Nanobody variants against a Plasmodiidae SNARE protein

The target is a SNARE protein from Plasmodiidae.

Target sequence: MNLLAIFLTKYVEDVIFLCNATDLNSYSFIKKKAFKEAAFFVARTIPSRIEYNTKEIITHENNTVFAFKYEDNICPIVIATDDYPERVAFYMINEIYRDFISTIPKEEWSSVKQDNKISFNLYTYLTKYKDPLNCDAITQTNIKINENIEKVRVTMDALIRNRENLDVLVDKSKDLSSTTKQLFKQSKKLKKKQCCSIM

Starting nanobody, numbered sequentially like the target: QLQLVESGGGLVQAGGSLRLSCTASGSADGMGWFRQGPGKEREFVAYIRVDTDDTYYADSVKGRFTISRDNAKNTLYLQMNSLKSEDTAVYYCAALVVTPRENRRVWGKGTRVTVSS

The predicted pose of the binder on its target:
């Protein structure tokens, strides 16, 4: 049960990463780089493909991505192993969002045009939520009554299945190295990929 | 532990000017001004990033207010020109503090600005 990455994004025309944090210590050095590239690509793809105010649960292989797009176009994204509790993930997403809007002025974060220019520390949440089974105080103290919020469960393939959009996104991606792009092409044709996978 | 002390508030006629100051007891990642008018919620006024000196303003004050900072004195300023009655509020200094443990906004006690018509 591992928490792997947190992205805080905004989406108007393009997705901009406000800040991010990753914890990939369980991966080999080579796989860390490939996973980080895939994580950035996924986090940049999701906000344009999900509805506002909806708990999005996106599954791919042994990982689950949790996302929630707020009405101000801020979209926190959490990447975890598939055994990570969804209730804890969305509680964390809400805490991150509320902490962010209470510390960073809208005038600052809405004006950034480049990735990772906001001084907001997401590693605090990676540490706090590392073991979700020890988060009993979270369930008792600050549970928002977001139980009426719609949940959407979808596979990564179903979410980003638009043949033209996927091919264009992969080719134009600044998050994927040329090596990773080629491995994605080979994986698509051969159906047997060993080196790299998109989450 | 970070403390913010505002000064420079007072009574001023509409169209007049006033300069607010805020002295910080330690380091911050960003500093700004917020205000709360009678019966209203606290609202954003202006903000400056410490590392870049980039500035940000609420639409209601653009062109009239100027935020600045003196690094050596760890002091934040708000120059308020062309004051209007709707600028009447308690003005709060705020600082963003980012540490490995937390993200936090620290507030001063506020200074009152009254704009008479």
């Amino acid at each position: 049960m591992n928490l792997l990455a947190i992205f805080l994004t905004k989406y108007v025309e393009d997705v901009i990463f406000l800040c991010n944090a990753t914890d990939l210590n369980s991966y080999s050095f080579i796989k860390k780089k490939a996973f980080k590239e895939a994580a950035f690509f996924v986090a940049r793809t999701i906000p344009s493909r999900i509805e506002y105010n909806t708990k999005e649960i996106i599954t791919h292989e042994n990982n689950t991505v949790f996302a929630f797009k707020y009405e101000d176009n801020i979209c926190p994204i959490v990447i975890a192993t598939d055994d990570y509790p969804e209730r804890v993930a969305f509680y964390m997403i809400n805490e991150i969002y509320r902490d962010f809007i209470s510390t960073i002025p809208k005038e600052e974060w809405s004006s950034v045009k480049q990735d990772n220019k906001i001084s907001f520390n997401l590693y605090t949440y990676l540490t706090k939520y590392k073991d979700p089974l020890n988060c009993d105080a979270i369930t008792q103290t600050n549970i928002k009554i977001n139980e009426n919020i719609e949940k959407v469960r979808v596979t990564m393939d179903a979410l980003i299945r638009n043949r033209e959009n996927l091919d264009v996104l992969v080719d134009k991606s600044k998050d994927l190295s040329s090596t990773t792009k080629q491995l994605f092409k080979q994986s698509k044709k051969l159906k047997k990929k060993q080196c790299c996978s998109i989450m | 532990q970070l403390q913010l002390v505002e000064s420079g508030g007072g009574l001023v006629q509409a169209g007049g000017s006033l300069r607010l100051s805020c002295t910080a007891s330690g380091s911050a990642d960003g500093m700004g001004w917020f205000r709360q008018g009678p019966g209203k919620e606290r609202e954003f006024v202006a903000y400056i990033r410490v590392d870049t000196d980039d500035t940000y303003y609420a639409d209601s004050v653009k062109g009239r207010f100027t935020i600045s900072r003196d690094n050596a004195k760890n002091t934040l300023y708000l120059q308020m020109n062309s004051l209007k009655s709707e600028d009447t509020a308690v003005y709060y200094c705020a600082a963003l503090v980012v540490t490995p443990r937390e993200n936090r906004r620290v507030w001063g006690k506020g200074t009152r600005v009254t704009v008479s018509s």

Every structure and outcome here comes from a computed prediction of the interface, and no affinity has been measured.

1. What happens when the nanobody's third binding loop, CDR3, takes N103S and R104V together? The pair is predicted to weaken binding, so the starting design remains the parent, the design on which the next trial builds. In the parent, binder N103 rests against target F120 and N121 and hydrogen-bonds to the backbone of N121, while binder R104 has no lasting contact. The shorter serine may fail to reach that backbone, but the variant cannot be placed reliably on the target, and neither mutation is tested alone.

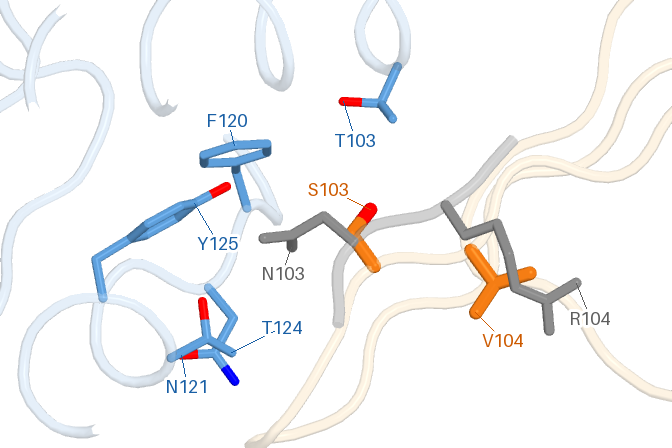
N103S and R104V are laid onto the parent's pose near target F120, N121 and T124, with old side chains gray, new ones orange and target residues blue. The close-ups each come from a single predicted structure, whose polar contacts are dashed; the text follows the consensus of the predictions, so the two can differ.

2. How does the nanobody fare with T52D, in its CDR2 loop? Predicted affinity falls, and the parent stays. Binder T52 makes no consistent contact with the target and the variant's position is uncertain, so contacts do not explain the result. One possibility is that an aspartate added among binder D51, D53 and D54 crowds too much negative charge into this version of the loop.

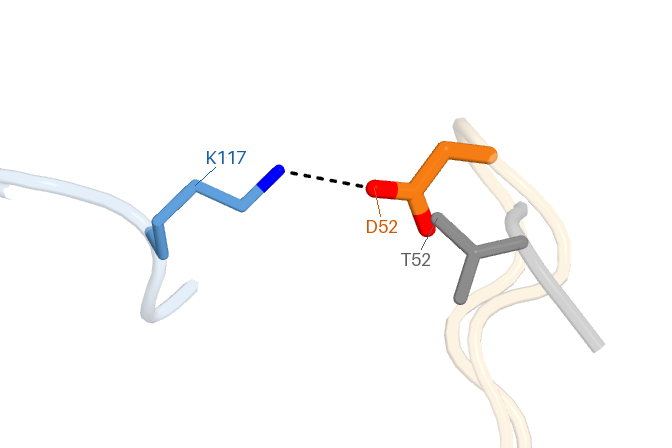
T52D is shown with target K117.

3. What comes of combining R49E, at the start of CDR2, with N103G? This variant is predicted to bind more weakly and is set aside. In the parent, binder R49 lies against target E108 and forms a salt bridge with it, so a glutamate would probably turn attraction into repulsion. Glycine at binder position 103 also removes the side chain that meets target F120 and N121. Either mutation could be responsible, and there is no dependable model of the new complex.

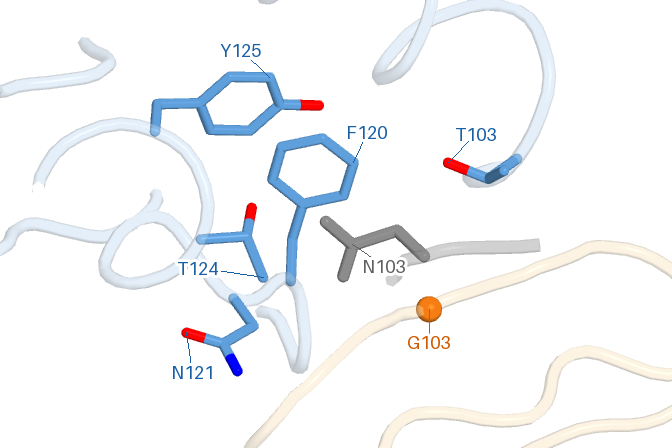
N103G is laid onto the parent's pose beside target F120, N121 and T124.

4. What does R105T do toward the end of CDR3? It is predicted to impair binding, and the arginine is kept. Binder R105 sits against target T103 and hydrogen-bonds to the backbone of S102 and T103, both in a helix. The variant has no well-defined binding position, but threonine is plausibly too short to make the same bonds.

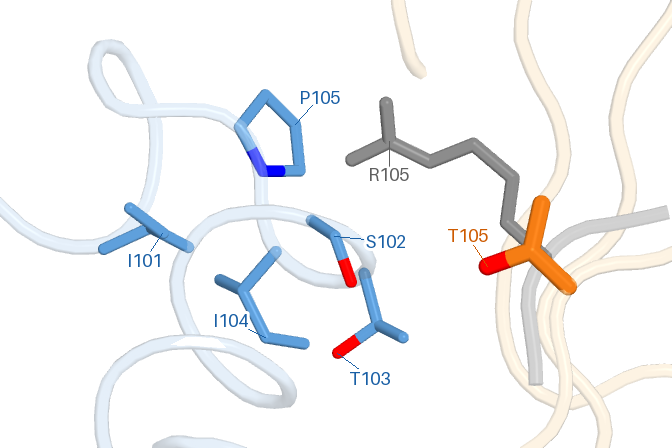
R105T appears with target S102, T103 and their neighbors.

5. How does V98I, in the middle of CDR3, affect the design? The mutation is predicted to weaken binding and is dropped. Binder V98 only grazes S119 and N121 in a target loop. Isoleucine adds bulk while offering these polar residues no hydrogen-bonding group, which may make it a poor match, although the variant is placed too uncertainly to confirm this.

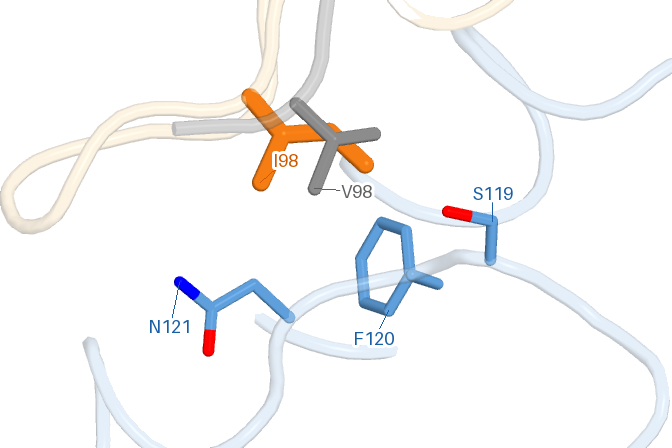
V98I is shown beside target S119, F120 and N121.

6. What follows when E102N removes a negative charge from CDR3? Predicted affinity falls, leaving the parent unchanged. Binder E102 has only marginal contact with target T124, and no trustworthy arrangement emerges for the variant. The contacts leave this loss unexplained.

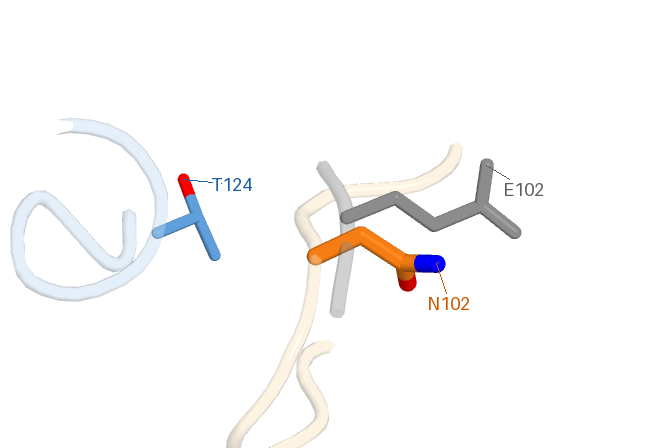
E102N is shown with target T124.

7. How does histidine compare with arginine in R105H? The histidine variant is predicted to bind more weakly, so R105 stays. Histidine can donate a hydrogen bond, but it is shorter, less flexible and usually uncharged. It probably cannot reproduce arginine's bonds to the backbone of target S102 and T103, though its own contacts cannot be assigned with confidence.

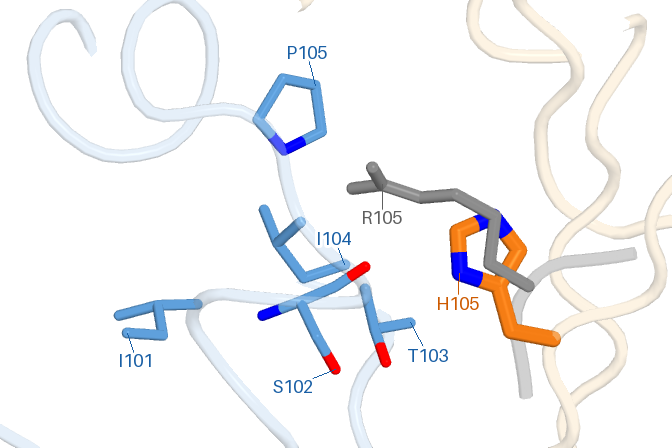
R105H appears alongside target residues I101 to P105.

8. And what if R105G removes that side chain altogether? This is also predicted to impair binding and is not kept. The model gives no clear placement, and glycine has no side chain to lay against target T103 or extend toward the helix backbone. With threonine, histidine and glycine all falling short, the position appears to benefit from arginine's reach and its hydrogen-bonding tip.

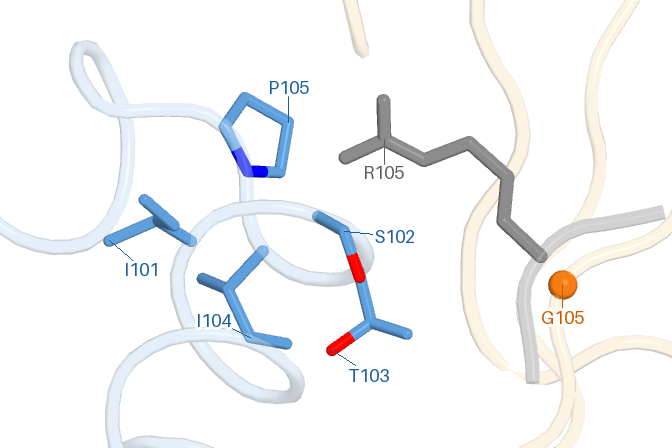
R105G is laid onto the parent's pose near target S102, T103 and I104.

9. What is the effect of putting an amide into CDR3 with V98N? Predicted affinity rises sharply, and this variant becomes the parent. Where valine only brushed the target loop, binder N98 hydrogen-bonds to S119 and fits against S119 and F120. A small polar side chain seems to suit the serine in a way that valine and isoleucine cannot. The surrounding interface adjusts too: binder Y47 gains a hydrogen bond to target E108, binder P100 meets target N121, and the backbone hydrogen bond of binder T99 moves from target N121 to T124. Binder R49 loses its close packing with target E108 but keeps the salt bridge.

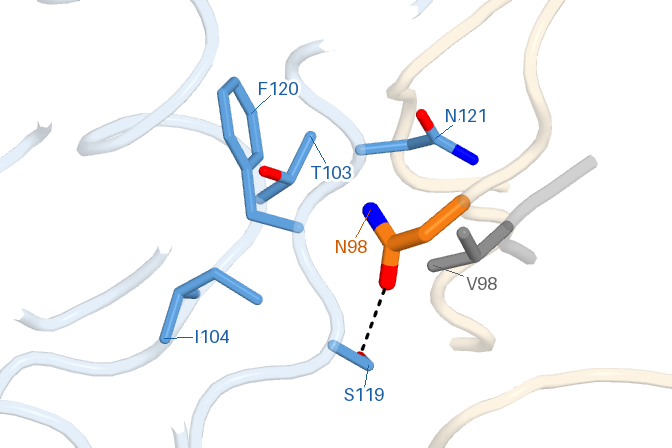
V98N is shown with target S119, F120 and N121, along with T103 and I104.

10. What happens when D51S takes an acidic residue out of CDR2? The mutation is predicted to strengthen binding and joins V98N in the parent. Neither aspartate nor serine at binder position 51 makes a steady contact, so the gain has no direct explanation at the interface. Less repulsion within this acidic loop is one possible cause.

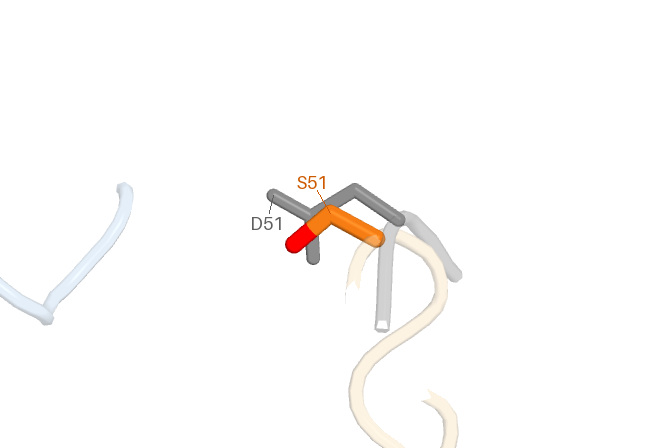
D51S is shown with no target residue close enough to be drawn.

11. How does this parent respond to N98I? It is predicted to bind more weakly, and the asparagine is retained. Isoleucine lies against target S119 and N121, but the hydrogen bond to S119 and the contact with F120 are gone. Binder L96 also loses contact with target T103 and I104, and the backbone bond of binder T99 returns from target T124 to N121. Together with trial 5, this suggests that filling the space is a poor substitute for the amide's polar contact.

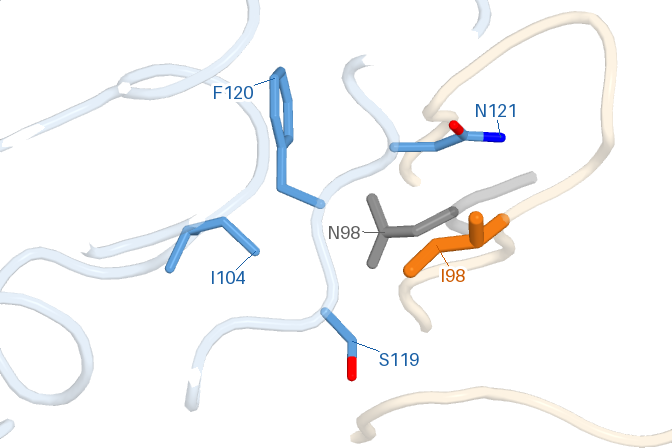
N98I appears with target I104, S119, F120 and N121.

12. What about an aromatic ring at the same position, with N98Y? Predicted affinity falls steeply, and N98 stays. The variant has no reliable bound arrangement to inspect. Tyrosine can form hydrogen bonds, but its hydroxyl sits at the far end of a large ring, which probably cannot fit where asparagine meets target S119 and F120. Size appears to matter here as well as polarity.

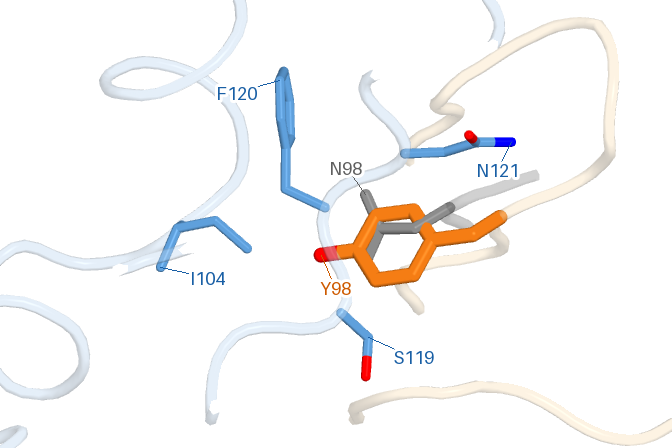
N98Y is shown near target I104, S119, F120 and N121.

13. What does R49H do as a single mutation? It is predicted to weaken binding greatly and is discarded. In the current parent, binder R49 forms a salt bridge with target E108 and a hydrogen bond with target S119, linking a helix and a loop. A shorter, mostly neutral histidine is unlikely to do both, although the variant's contacts remain unresolved. Unlike trial 3, this trial isolates position 49, and it supports a need for a long, positive side chain there.

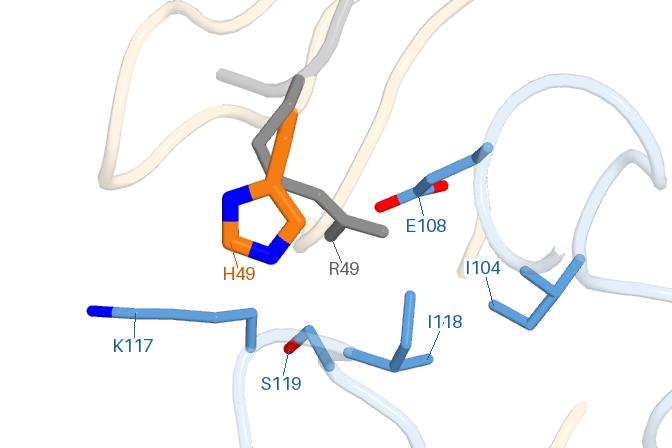
R49H is shown among target E108, K117, I118 and S119.

14. What results from pairing T52D in CDR2 with R101Y in CDR3? The pair is predicted to improve binding, and both mutations are carried forward. Binder D52 forms a salt bridge with target K117 where threonine had no stable contact, while binder Y101, like the arginine before it, only skims target T124. Binder R49 now lies close to the like-charged K117, a repulsion that D52 may offset. Binder Y56 gains contact with target S111, and binder Y47 loses its hydrogen bond to target E108. Binder N98 trades its packing and side-chain bond with target S119 for a bond to that residue's backbone. The salt bridge is a tempting explanation, but T52D alone is predicted to impair binding in trial 2. Its value may depend on V98N or D51S being present, or R101Y may supply the gain, so neither mutation can take the credit alone.

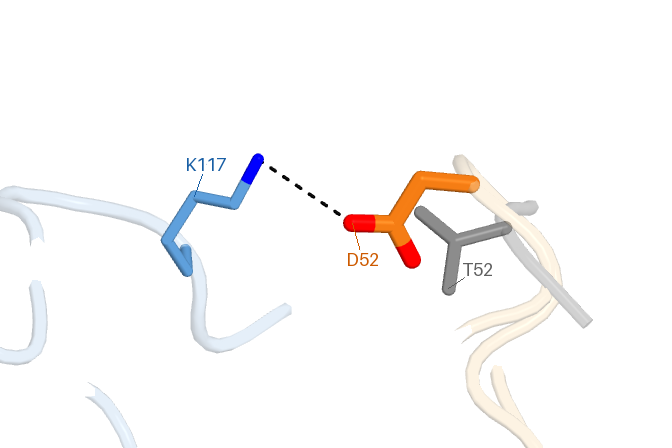
T52D is shown beside target K117.

15. What is the effect of shortening a hydrophobic CDR3 side chain with L96V? The variant is predicted to bind more tightly and becomes the parent. Binder L96 touches target T103 and I104, whereas valine touches only T103. Elsewhere, binder D29 comes against target S119, and binder N98 regains its packing and side-chain hydrogen bond with S119, giving up its bond to the S119 backbone and a contact with target N121. Binder R49 loses a hydrogen bond to the backbone of target K117. Since valine itself adds no contact, the benefit may be indirect, with the smaller side chain letting the nanobody settle around S119.

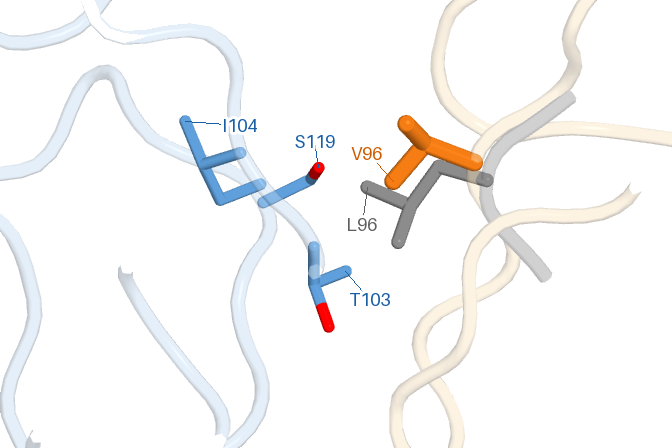
L96V appears with target T103, I104 and S119.

The best design overall carries D51S, T52D, L96V, V98N and R101Y. It is predicted to bind far more tightly than the starting nanobody, and its interface is modelled with confidence.

Final nanobody: QLQLVESGGGLVQAGGSLRLSCTASGSADGMGWFRQGPGKEREFVAYIRVSDDDTYYADSVKGRFTISRDNAKNTLYLQMNSLKSEDTAVYYCAAVVNTPYENRRVWGKGTRVTVSS

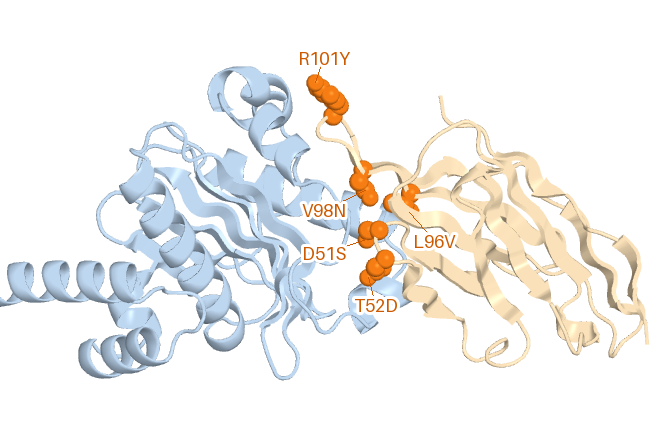
The whole final complex is shown with the target pale blue, the binder pale orange and the side chains that differ from the start as orange spheres.

Against this target, the predictions favor a binder with well-placed polar side chains of the appropriate length. The clearest preference is for asparagine at binder position 98, where a compact amide meets target S119 and F120. Arginine is favored at position 49, pairing with target E108, and at position 105, reaching the backbone of target T103. Valine is preferred to leucine at position 96, also beside T103, and serine to aspartate at position 51, away from direct contact. An aspartate at position 52 can pair with target K117, but it is favored only in the company of other mutations.

The rest of the modelled interface rests on the binder's aromatic F44, Y47 and Y56, which together cover target P105, E107, E108 and S111, on binder D29 against target S119, and on backbone hydrogen bonds from binder T99 and P100 to target T124. None of these positions is varied in the trials. Binder N103, against target F120 and N121, also seems worth keeping, though it is only ever changed alongside another residue. The predictions argue against hydrophobic or bulky side chains at position 98, against shorter or uncharged replacements for R49 and R105, and, for no reason evident in the contacts, against asparagine in place of E102.